# Design review: an antibody Fv against adenosylmethionine decarboxylase

The target is adenosylmethionine decarboxylase from the Bacteroidota/Chlorobiota group, and the binder is an antibody Fv, with residues numbered sequentially along each chain.

Target sequence: MMNKYSLIFEMCHCKKHNLYDNQLVEKLFTDMLKSSGFTVITTMKHDFEPQGLTFVAILSESHALVHSYPEENRLSIDIYTCSDPDKLENFIELATHEFEPEKYFFKVLDRNRLVDE

Starting design, heavy chain then light chain: VH: DVQLQESGPSLVKPSQTLSLTCSVTGDSITKGFWSWIRKFPGNRLEYMGYVDYKGGSNYNPSLKSRISITRDTSKNQYYLDLNSVTTEDTATYYCANNAMYYWGQGTLVTVSA VL: DIVLTQSPATLSVTPGNSVSLSCRASQSVQSGVHWYQQKSHESPRLLIKFADILNSGIPSRFSGSGSGTDFTLSINSVETEDFGMYFCQQSNRNSTTFGGGTKLEIK

Backbone model:
């Protein structure tokens, strides 16, 4: 039996870090994934003009990605994992601590429950 | 599996410092957040604070002037120091990861003369 | 700070019957409410994360629901081992708080 969880996570009006700095966002996102207990296998990115980043990490447990909207001080994050959901809780705690959003939203979905219903 | 175990004195005199150790096995304290929680007589739980993955700390504002949570990554242990205790600090003290999936068994600390 | 108000403070139930326990947050916490059971002389045990996700190893008679400010823990067909204290909890980036608890006891 394999866990299948998705996190949908929005951080709005982040008060810390220059989100126009795509390399900084990549580093912070990668470091938070590792500190949450995920194993990062490889990464890919796309830098947008005039600003913004899409950054994807392939995890041993599936994948994670972040879209940056620097003009809104906003990060949109998706994580799919087949491992223990406590890593998702760890990630939310790390991210909200690191970026200090004025508000944030998240939903954790048990994808096995979607199929069974 | 992750296990946490509290250790330290069960009796502390008023005005002294209460010092506890949490020993963690099965996971590294260099990942995530590691916290202390206490339960008063009467079944009220109080979150005390955590030490984070960088060694920084965040404390319950009601305790901020008296509390210190630190860690030693080489021993995989983290610590609670609560200064200037009174009888109102008598409680069962728990360590837990901050997501609270794993809890220690708890240790009762009595503050009395 | 976000205050969690649990009700009722005490709930008496005959084994085999079903119950619902309430947790109300003073402001929206989306789905970020978690539920714990604590029996006498034991550590708290995680039951439900993120309002409705059952922790591994927890019996399926436990379920959770709610979002925003109103949350419910439900126990279908209460068993004798279910008696004890139940706490809700939330975390935001600056504070973590617990509800005052509901004592579930035999009627």
């Amino acid at each position: 039996m394999m866990n299948k969880y998705s996190l949908i996570f929005e951080m709005c009006h982040c008060k810390k870090h220059n989100l126009y700095d795509n390399q900084l966002v990549e580093k912070l996102f990668t470091d938070m994934l590792k500190s949450s207990g995920f194993t990062v296998i490889t990464t890919m990115k796309h830098d947008f003009e005039p600003q913004g980043l899409t950054f994807v990490a392939i995890l041993s447990e599936s994948h994670a990605l972040v879209h940056s909207y620097p003009e809104e001080n906003r990060l949109s994050i998706d994580i799919y994992t087949c491992s223990d959901p406590d890593k998702l809780e760890n990630f939310i705690e790390l991210a909200t601590h690191e970026f200090e959003p004025e508000k944030y939203f998240f939903k954790v979905l048990d994808r096995n429950r979607l199929v069974d219903e | 599996d992750v296990q946490l175990q509290e250790s330290g004195p069960s009796l502390v005199k008023p005005s002294q410092t209460l010092s506890l150790t949490c020993s963690v096995t099965g996971d590294s304290i260099t990942k995530g957040f590691w916290s202390w929680i206490r339960k008063f007589p009467g079944n009220r739980l109080e979150y005390m604070g955590y030490v984070d993955y960088k060694g920084g700390s965040n404390y319950n504002p009601s305790l901020k002037s008296r509390i210190s949570i630190t860690r030693d990554t080489s021993k995989n242990q983290y610590y609670l120091d609560l200064n200037s205790v009174t009888t109102e600090d008598t409680a069962t003290y728990y360590c837990a990861n901050n997501a609270m999936y794993y809890w220690g068994q708890g240790t009762l600390v009595t503050v009395s003369a | 700070d976000i205050v969690l108000t649990q009700s009722p403070a005490t709930l008496s139930v005959t084994p085999g019957n079903s119950v619902s326990l309430s947790c109300r947050a003073s402001q929206s916490v989306q789905s970020g409410v978690h539920w714990y059971q604590q029996k006498s002389h034991e550590s708290p045990r995680l039951l439900i994360k993120f309002a409705d996700i059952l922790n591994s190893g927890i019996p399926s008679r436990f379920s959770g629901s709610g979002s925003g400010t109103d949350f419910t823990l439900s126990i279908n067909s209460v068993e004798t081992e279910d008696f004890g204290m139940y706490f809700c909890q939330q975390s935001n980036r600056n504070s973590t708080t617990f509800g005052g608890g509901t004592k579930l006891e035999i009627k």

All structures and effects described here come from a structure prediction model; none has been confirmed by experiment. Each design was compared with the baseline, meaning the best design up to that point.

## Heavy-chain Y53F with light-chain G32R

This design combined heavy-chain Y53F in CDR-H2 with light-chain G32R in CDR-L1. Computed binding went down, so the starting design remained the baseline.

In the baseline, heavy-chain Y53 packed against target S35 and L94, while light-chain G32 only grazed target F106. Neither replacement side chain was placed reliably in the new model. Y53F removed a hydroxyl and kept the aromatic ring, whereas G32R put a long, charged side chain where there had been none. The second is the more drastic change, but the pair does not show which mutation caused the loss.

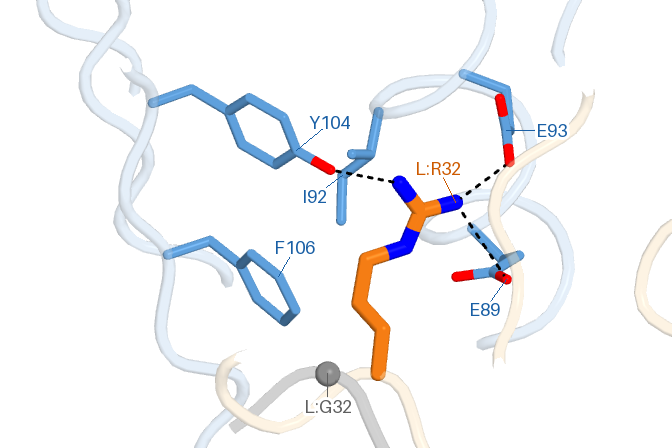
Close-up of light-chain G32R, with the old side chain in gray, the new one in orange and target residues E89, I92, E93, Y104 and F106 in blue. Dashes in these pictures mark polar contacts in a single prediction; some don't hold up in repeat predictions, and the text doesn't count them.

## Light-chain G32W

Here light-chain G32 in CDR-L1 became tryptophan, with no other mutation. The predicted effect was positive, and this design became the baseline.

Glycine had offered target F106 almost nothing. W32 packed on both Y104 and F106 of the target, and a likely reason for the gain is that a large aromatic side chain suits this aromatic patch. Contacts shifted elsewhere too. Heavy-chain Y101 now hydrogen-bonded to target E89 and packed on it, and heavy-chain K31 packed on target G37. The light-chain Q30 side chain lost its hydrogen bond to the backbone of target Y104, a loss the design evidently absorbed.

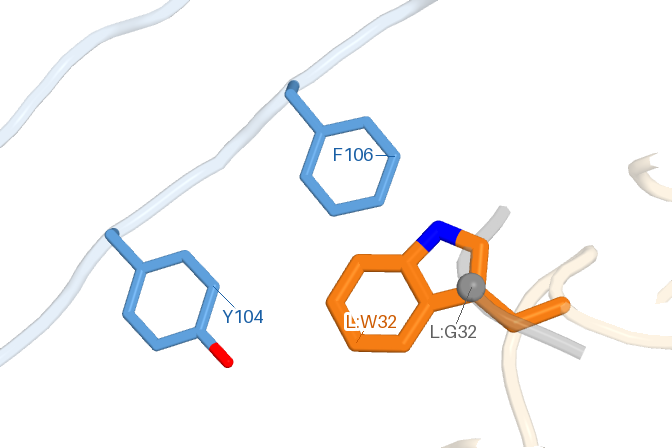
Close-up of light-chain G32W, with target residues Y104 and F106 drawn.

## Heavy-chain G32R with heavy-chain Y101F

This design joined G32R in CDR-H1 to Y101F in CDR-H3, both in the heavy chain. A large predicted loss followed, and the baseline stayed as it was.

Before the change, heavy-chain G32 made a backbone-to-backbone hydrogen bond with target S35. Heavy-chain Y101 packed on target P85, D86 and E89 and hydrogen-bonded to E89. Neither new side chain was modelled with confidence. Phenylalanine keeps the ring but cannot make the tyrosine's side-chain hydrogen bond, while arginine adds bulk and charge at a glycine. Either could have contributed, and the pair cannot divide the blame.

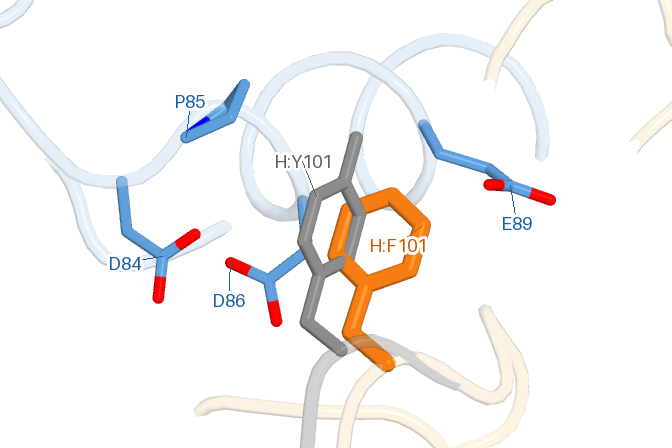
Close-up of heavy-chain Y101F, with target residues D84, P85, D86 and E89 drawn.

## Heavy-chain G32L with heavy-chain N98Y

Two heavy-chain mutations were made together: G32L in CDR-H1 and N98Y in CDR-H3. The design was expected to be a much weaker binder than the baseline, which was kept.

The baseline had the G32 backbone bonded to target S35 and N98 hydrogen-bonded to target E93. The model settled on no dependable position for L32 or Y98. Both new side chains are larger than the ones they replaced, so crowding is a plausible reason, though the lost contacts alone do not prove it. The separate effects remain unknown.

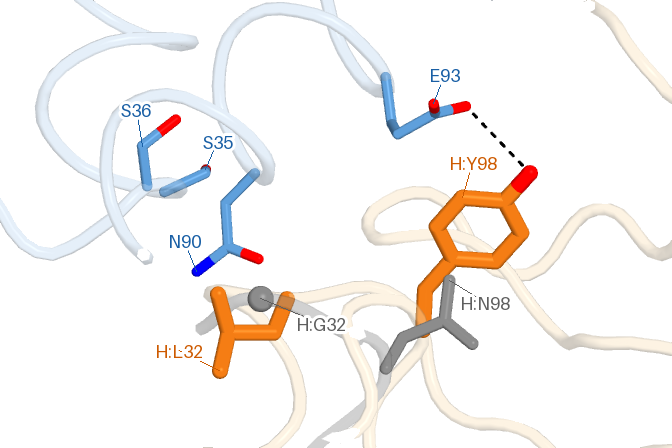
Close-up of heavy-chain G32L and N98Y, with target residues S35, S36, N90 and E93 drawn.

## Heavy-chain Y101R

Heavy-chain Y101 in CDR-H3 was changed to arginine on its own. Computed binding went down sharply, and the baseline was unchanged.

This tyrosine packed on target P85, D86 and E89 and hydrogen-bonded to E89. Arginine might look suitable beside two acidic residues, yet its side chain had no reliable placement in the model. Because this was a single mutation, the predicted loss belongs to it. Opposite charge was evidently not enough here, and the contacts do not show why.

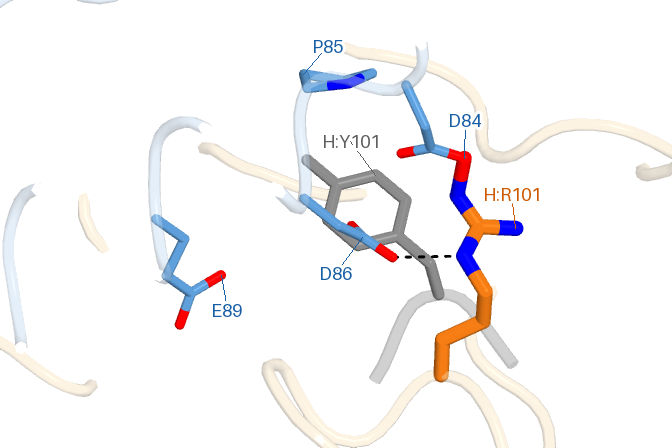
Close-up of heavy-chain Y101R, with target residues D84, P85, D86 and E89 drawn.

## Light-chain L54H

Light-chain L54, in CDR-L2, became histidine. The predicted effect was close to nil, so the mutation was not carried forward.

L54 had made only slight contact with target Y5 and D110. H54 instead packed on target R113 and hydrogen-bonded to it, while heavy-chain K31 stopped packing on target S35. The new polar contact looked attractive but brought no predicted advantage. The exchange elsewhere may have offset it, although the contacts do not settle the point.

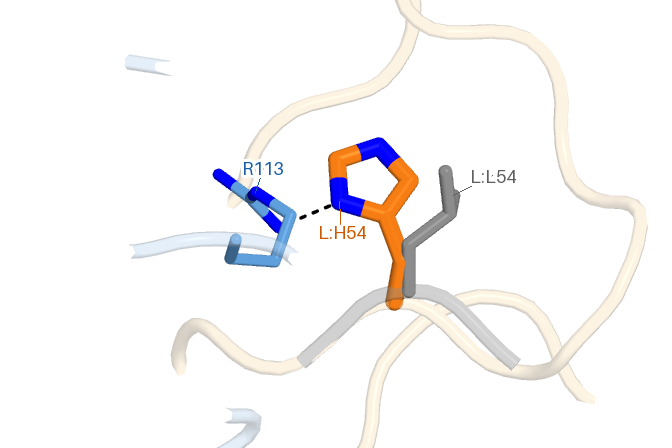
Close-up of light-chain L54H, with target residue R113 drawn.

## Heavy-chain G32S with heavy-chain Y102K

This design carried heavy-chain G32S in CDR-H1 and heavy-chain Y102K in CDR-H3. It was predicted to bind far more weakly, and the baseline held.

Heavy-chain G32 had its backbone hydrogen bond with target S35, and Y102 both packed on target D84 and hydrogen-bonded to it. Neither S32 nor K102 was confidently positioned. Serine is small, and lysine carries a charge opposite to that of D84, so simple arguments from size or charge do not explain so large a loss. The two mutations cannot be separated.

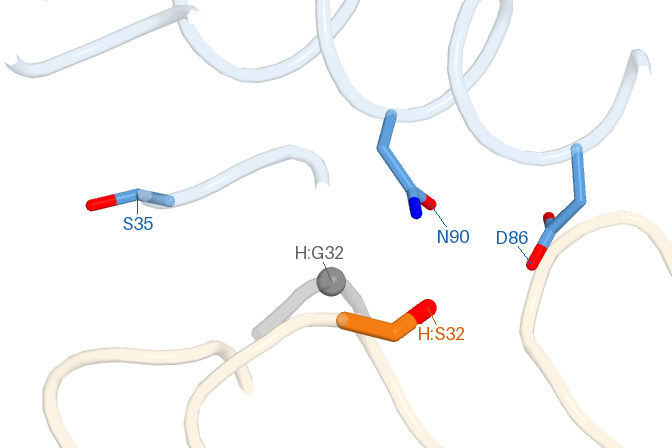
Close-up of heavy-chain G32S, with the variant laid onto the earlier design's pose and target residues S35, D86 and N90 drawn.

## Heavy-chain N98D with heavy-chain Y102N

Both mutations lay in CDR-H3 of the heavy chain: N98D and Y102N. The result was another large predicted loss, and neither was kept.

In the baseline, N98 hydrogen-bonded to target E93, while Y102 packed on and hydrogen-bonded to target D84. The model gave no trustworthy placement for either replacement. Aspartate would bring a negative charge towards the negative E93, which may have hurt. Asparagine also lacks tyrosine's aromatic ring, so the share owed to each mutation is uncertain.

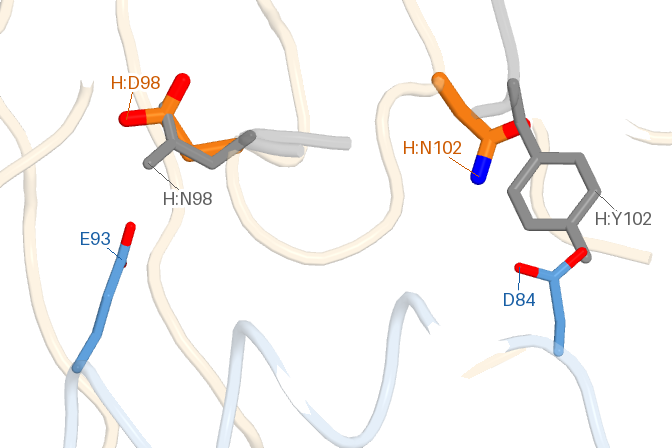
Close-up of heavy-chain N98D and Y102N, with target residues D84 and E93 drawn.

## Heavy-chain G56S with light-chain S91K

Heavy-chain G56S in CDR-H2 was paired with light-chain S91K in CDR-L3. This design was expected to be a stronger binder and became the new baseline, with both mutations carried forward.

Neither original residue had a steady contact with the target. S56 did not gain one, while K91 came into light contact with target E93. A positive side chain near an acidic residue offers a reasonable explanation, but the pair does not isolate it. Other contacts moved as well: the light-chain Q30 side chain regained its hydrogen bond to the backbone of target Y104, and heavy-chain A99 packed on target D86. In exchange, heavy-chain F33 lost its packing on target E93, and heavy-chain Y102 lost its packing on target D84.

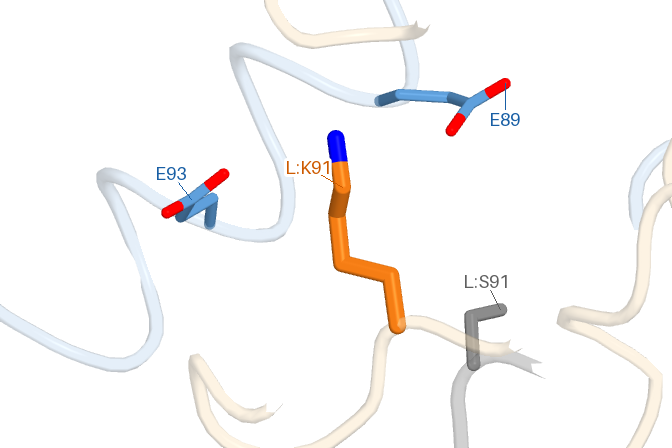
Close-up of light-chain S91K, with target residues E89 and E93 drawn.

## Light-chain F50L with light-chain I53V

Two CDR-L2 residues in the light chain were trimmed together, as F50L and I53V. Computed binding was essentially unchanged, and the baseline kept its original residues.

F50 had packed on target P85, E89, F106 and V108; L50 kept all of these except F106. I53 had packed on target Y5, V108 and D110, but V53 kept only Y5. The hydrogen bond from heavy-chain N97 to target D86 also disappeared. Both replacements were still hydrophobic, which may be why the design tolerated the lost contact.

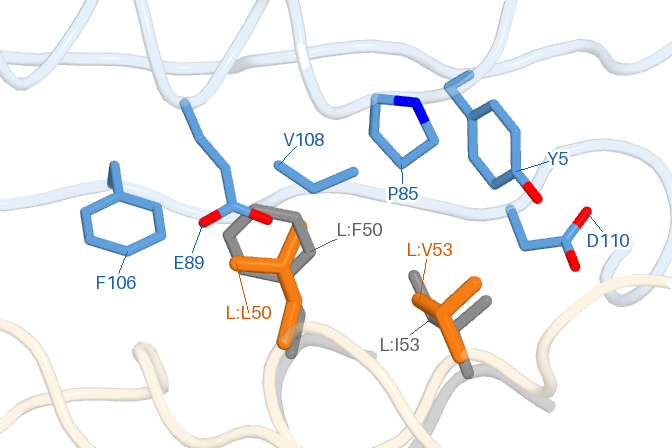
Close-up of light-chain F50L and I53V, with target residues Y5, P85, E89, F106, V108 and D110 drawn.

## Light-chain D52L with light-chain R93V

This design replaced two charged light-chain residues with hydrophobic ones: D52L in CDR-L2 and R93V in CDR-L3. There was no meaningful predicted gain or loss, so the baseline stood.

D52 had formed salt bridges with target K107 and R113, and L52 lost them. R93 had used its side chain to hydrogen-bond to the backbone of target P101, and that contact went too. However, the backbone hydrogen bonds from position 52 to target R113 and from position 93 to target Y104 both survived, and V93 packed on target T96 and Y104. Those retained contacts may have cushioned the change.

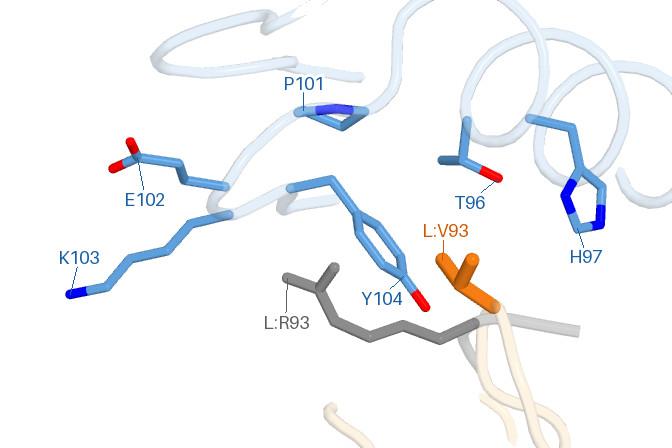
Close-up of light-chain R93V, with target residues T96, H97, P101, E102, K103 and Y104 drawn.

## Heavy-chain Y50T with light-chain S31V

Heavy-chain Y50T in CDR-H2 was combined with light-chain S31V in CDR-L1. The predicted effect was negative, and neither mutation was adopted.

Heavy-chain Y50 had only brushed target E93, and T50 had no steady contact at all. V31, by contrast, packed on target F106, where S31 had scarcely touched it. The added hydrophobic contact did not produce a better design overall. The contacts do not explain the loss clearly, and the pair leaves its source open.

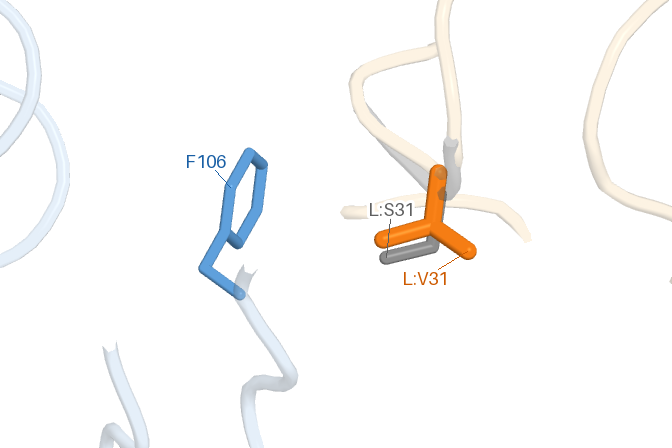
Close-up of light-chain S31V, with target residue F106 drawn.

## Heavy-chain F33M with heavy-chain A99R

F33M in CDR-H1 and A99R in CDR-H3 were introduced together in the heavy chain. Computed binding fell, and the baseline was retained.

F33 had packed on target N90 and L94; M33 packed on E93 and L94. R99 gained a salt bridge with target D86 and a side-chain hydrogen bond to that residue's backbone. Yet heavy-chain N97 lost its hydrogen bond to D86, and heavy-chain Y101 lost its packing on target D84 and P85. Replacing a small alanine with a long side chain may have disturbed its neighbours, although F33M could also have contributed.

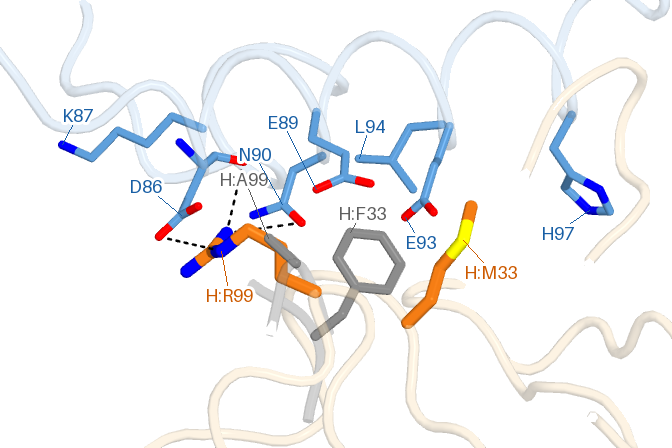
Close-up of heavy-chain A99R and F33M, with target residues D86, K87, E89, N90, E93, L94 and H97 drawn.

## Heavy-chain Y53H with heavy-chain Y101L

This design changed two heavy-chain tyrosines, with Y53H in CDR-H2 and Y101L in CDR-H3. It was predicted to bind about as well as the baseline, which was not replaced.

Y53 had packed on target S35 and hydrogen-bonded to it; H53 packed on S35 and L94. Y101 had packed on target D84, P85, D86 and E89 and hydrogen-bonded to E89, but L101 made only faint contact with D84 and D86. Meanwhile light-chain K91 gained a salt bridge with target E89, which may have compensated for some of what was lost.

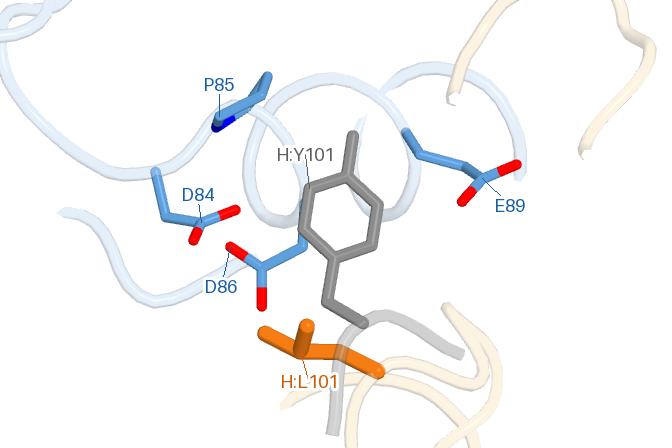
Close-up of heavy-chain Y101L, with target residues D84, P85, D86 and E89 drawn.

## Heavy-chain A99K with light-chain N94Y

Heavy-chain A99K in CDR-H3 was paired with light-chain N94Y in CDR-L3. The outcome was a predicted loss, leaving the baseline in place.

A99 had packed on target D86 and E89. K99 packed on E89 and N90 and hydrogen-bonded to N90, but the backbone bond between heavy-chain G32 and target S35 vanished, as did the packing of heavy-chain Y53 on S35. Light-chain position 94 stayed marginal, moving from faint contact with target E93 and H97 to faint contact with E100. A long side chain at position 99 may again have cost more nearby than it gained, but the pair leaves this unproven.

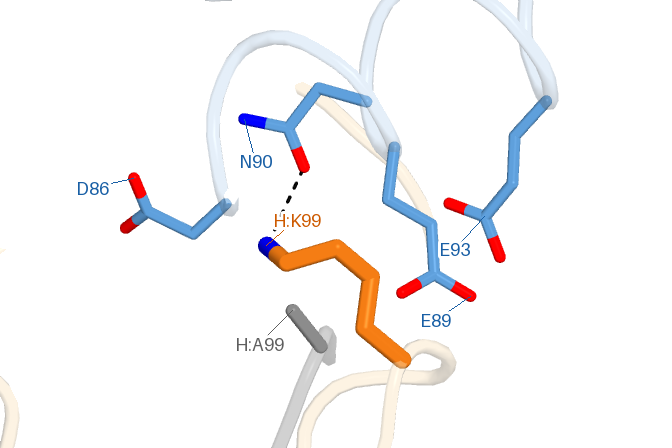
Close-up of heavy-chain A99K, with target residues D86, E89, N90 and E93 drawn.

## Heavy-chain Y50R with light-chain K91R

The mutations here were heavy-chain Y50R in CDR-H2 and light-chain K91R in CDR-L3. Computed binding went up, and both were carried into a new baseline.

Heavy-chain Y50 had barely met target E93, whereas R50 formed a salt bridge with it. Light-chain K91 had also touched E93 only lightly, and R91 formed salt bridges with both E89 and E93. Positive side chains facing this acidic pair probably account for the gain, though the share of each is unknown. Heavy-chain N98 also gained a hydrogen bond to target N90.

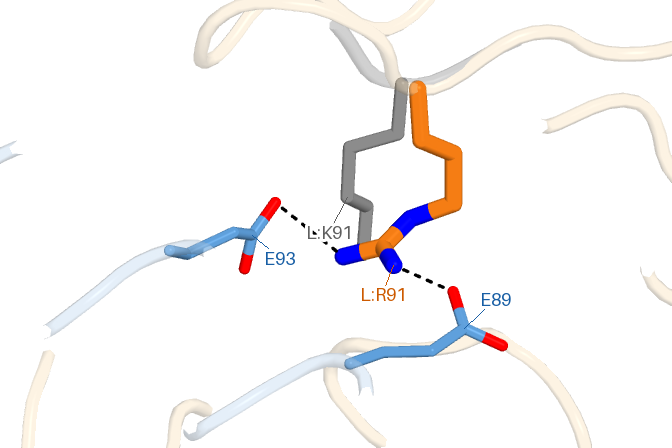
Close-up of light-chain K91R, with target residues E89 and E93 drawn.

## The overall best design

The last design above was the best overall, and was predicted to be a far stronger binder than the starting design. It carried heavy-chain Y50R and G56S with light-chain G32W and S91R.

Final design, heavy chain then light chain: VH: DVQLQESGPSLVKPSQTLSLTCSVTGDSITKGFWSWIRKFPGNRLEYMGRVDYKGSSNYNPSLKSRISITRDTSKNQYYLDLNSVTTEDTATYYCANNAMYYWGQGTLVTVSA VL: DIVLTQSPATLSVTPGNSVSLSCRASQSVQSWVHWYQQKSHESPRLLIKFADILNSGIPSRFSGSGSGTDFTLSINSVETEDFGMYFCQQRNRNSTTFGGGTKLEIK

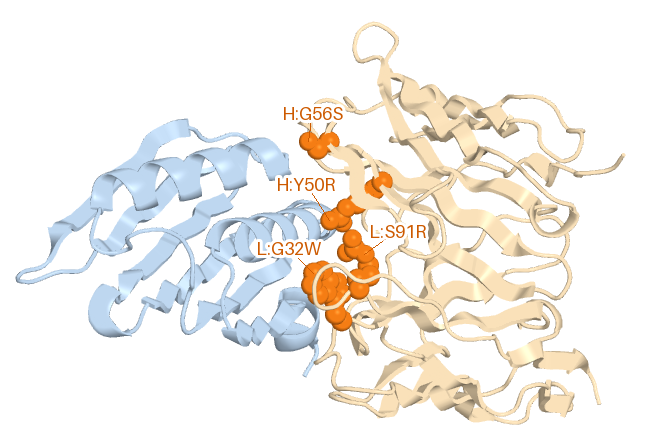
The whole final complex, with the target in pale blue, the binder in pale orange and the side chains that differ from the start shown as orange spheres.

## What this target wants from a binder

The predictions favored a binder that answered the acidic target residues E89 and E93 with positive charge from the right places. Those places were light-chain position 91, where lysine and then arginine appeared in improved designs, and heavy-chain position 50, where arginine did. Both came with partner mutations, so their individual value is likely rather than proven. Charge did not transfer freely: heavy-chain Y101R alone was strongly unfavorable, and designs with arginine or lysine at heavy-chain position 99 also fell back, which favors keeping the small alanine there.

Light-chain position 32 favored a large aromatic residue against target Y104 and F106. The tryptophan gain was isolated, while arginine there appeared only in a weaker pair.

Heavy-chain G32 is best left as glycine, since arginine, leucine and serine all featured in large predicted losses, always with a partner. The same caution covers heavy-chain N98 and Y102, whose polar contacts reached target E93 and D84. Tyrosine remains the safer choice at heavy-chain position 101, although leucine was tolerated alongside Y53H.

CDR-L2 was more forgiving. Smaller hydrophobic residues at light-chain positions 50 and 53 held computed binding level, as did histidine at 54 and the paired loss of charge at 52 and 93. These positions offer room for variation, but the changes tested there brought no predicted gain.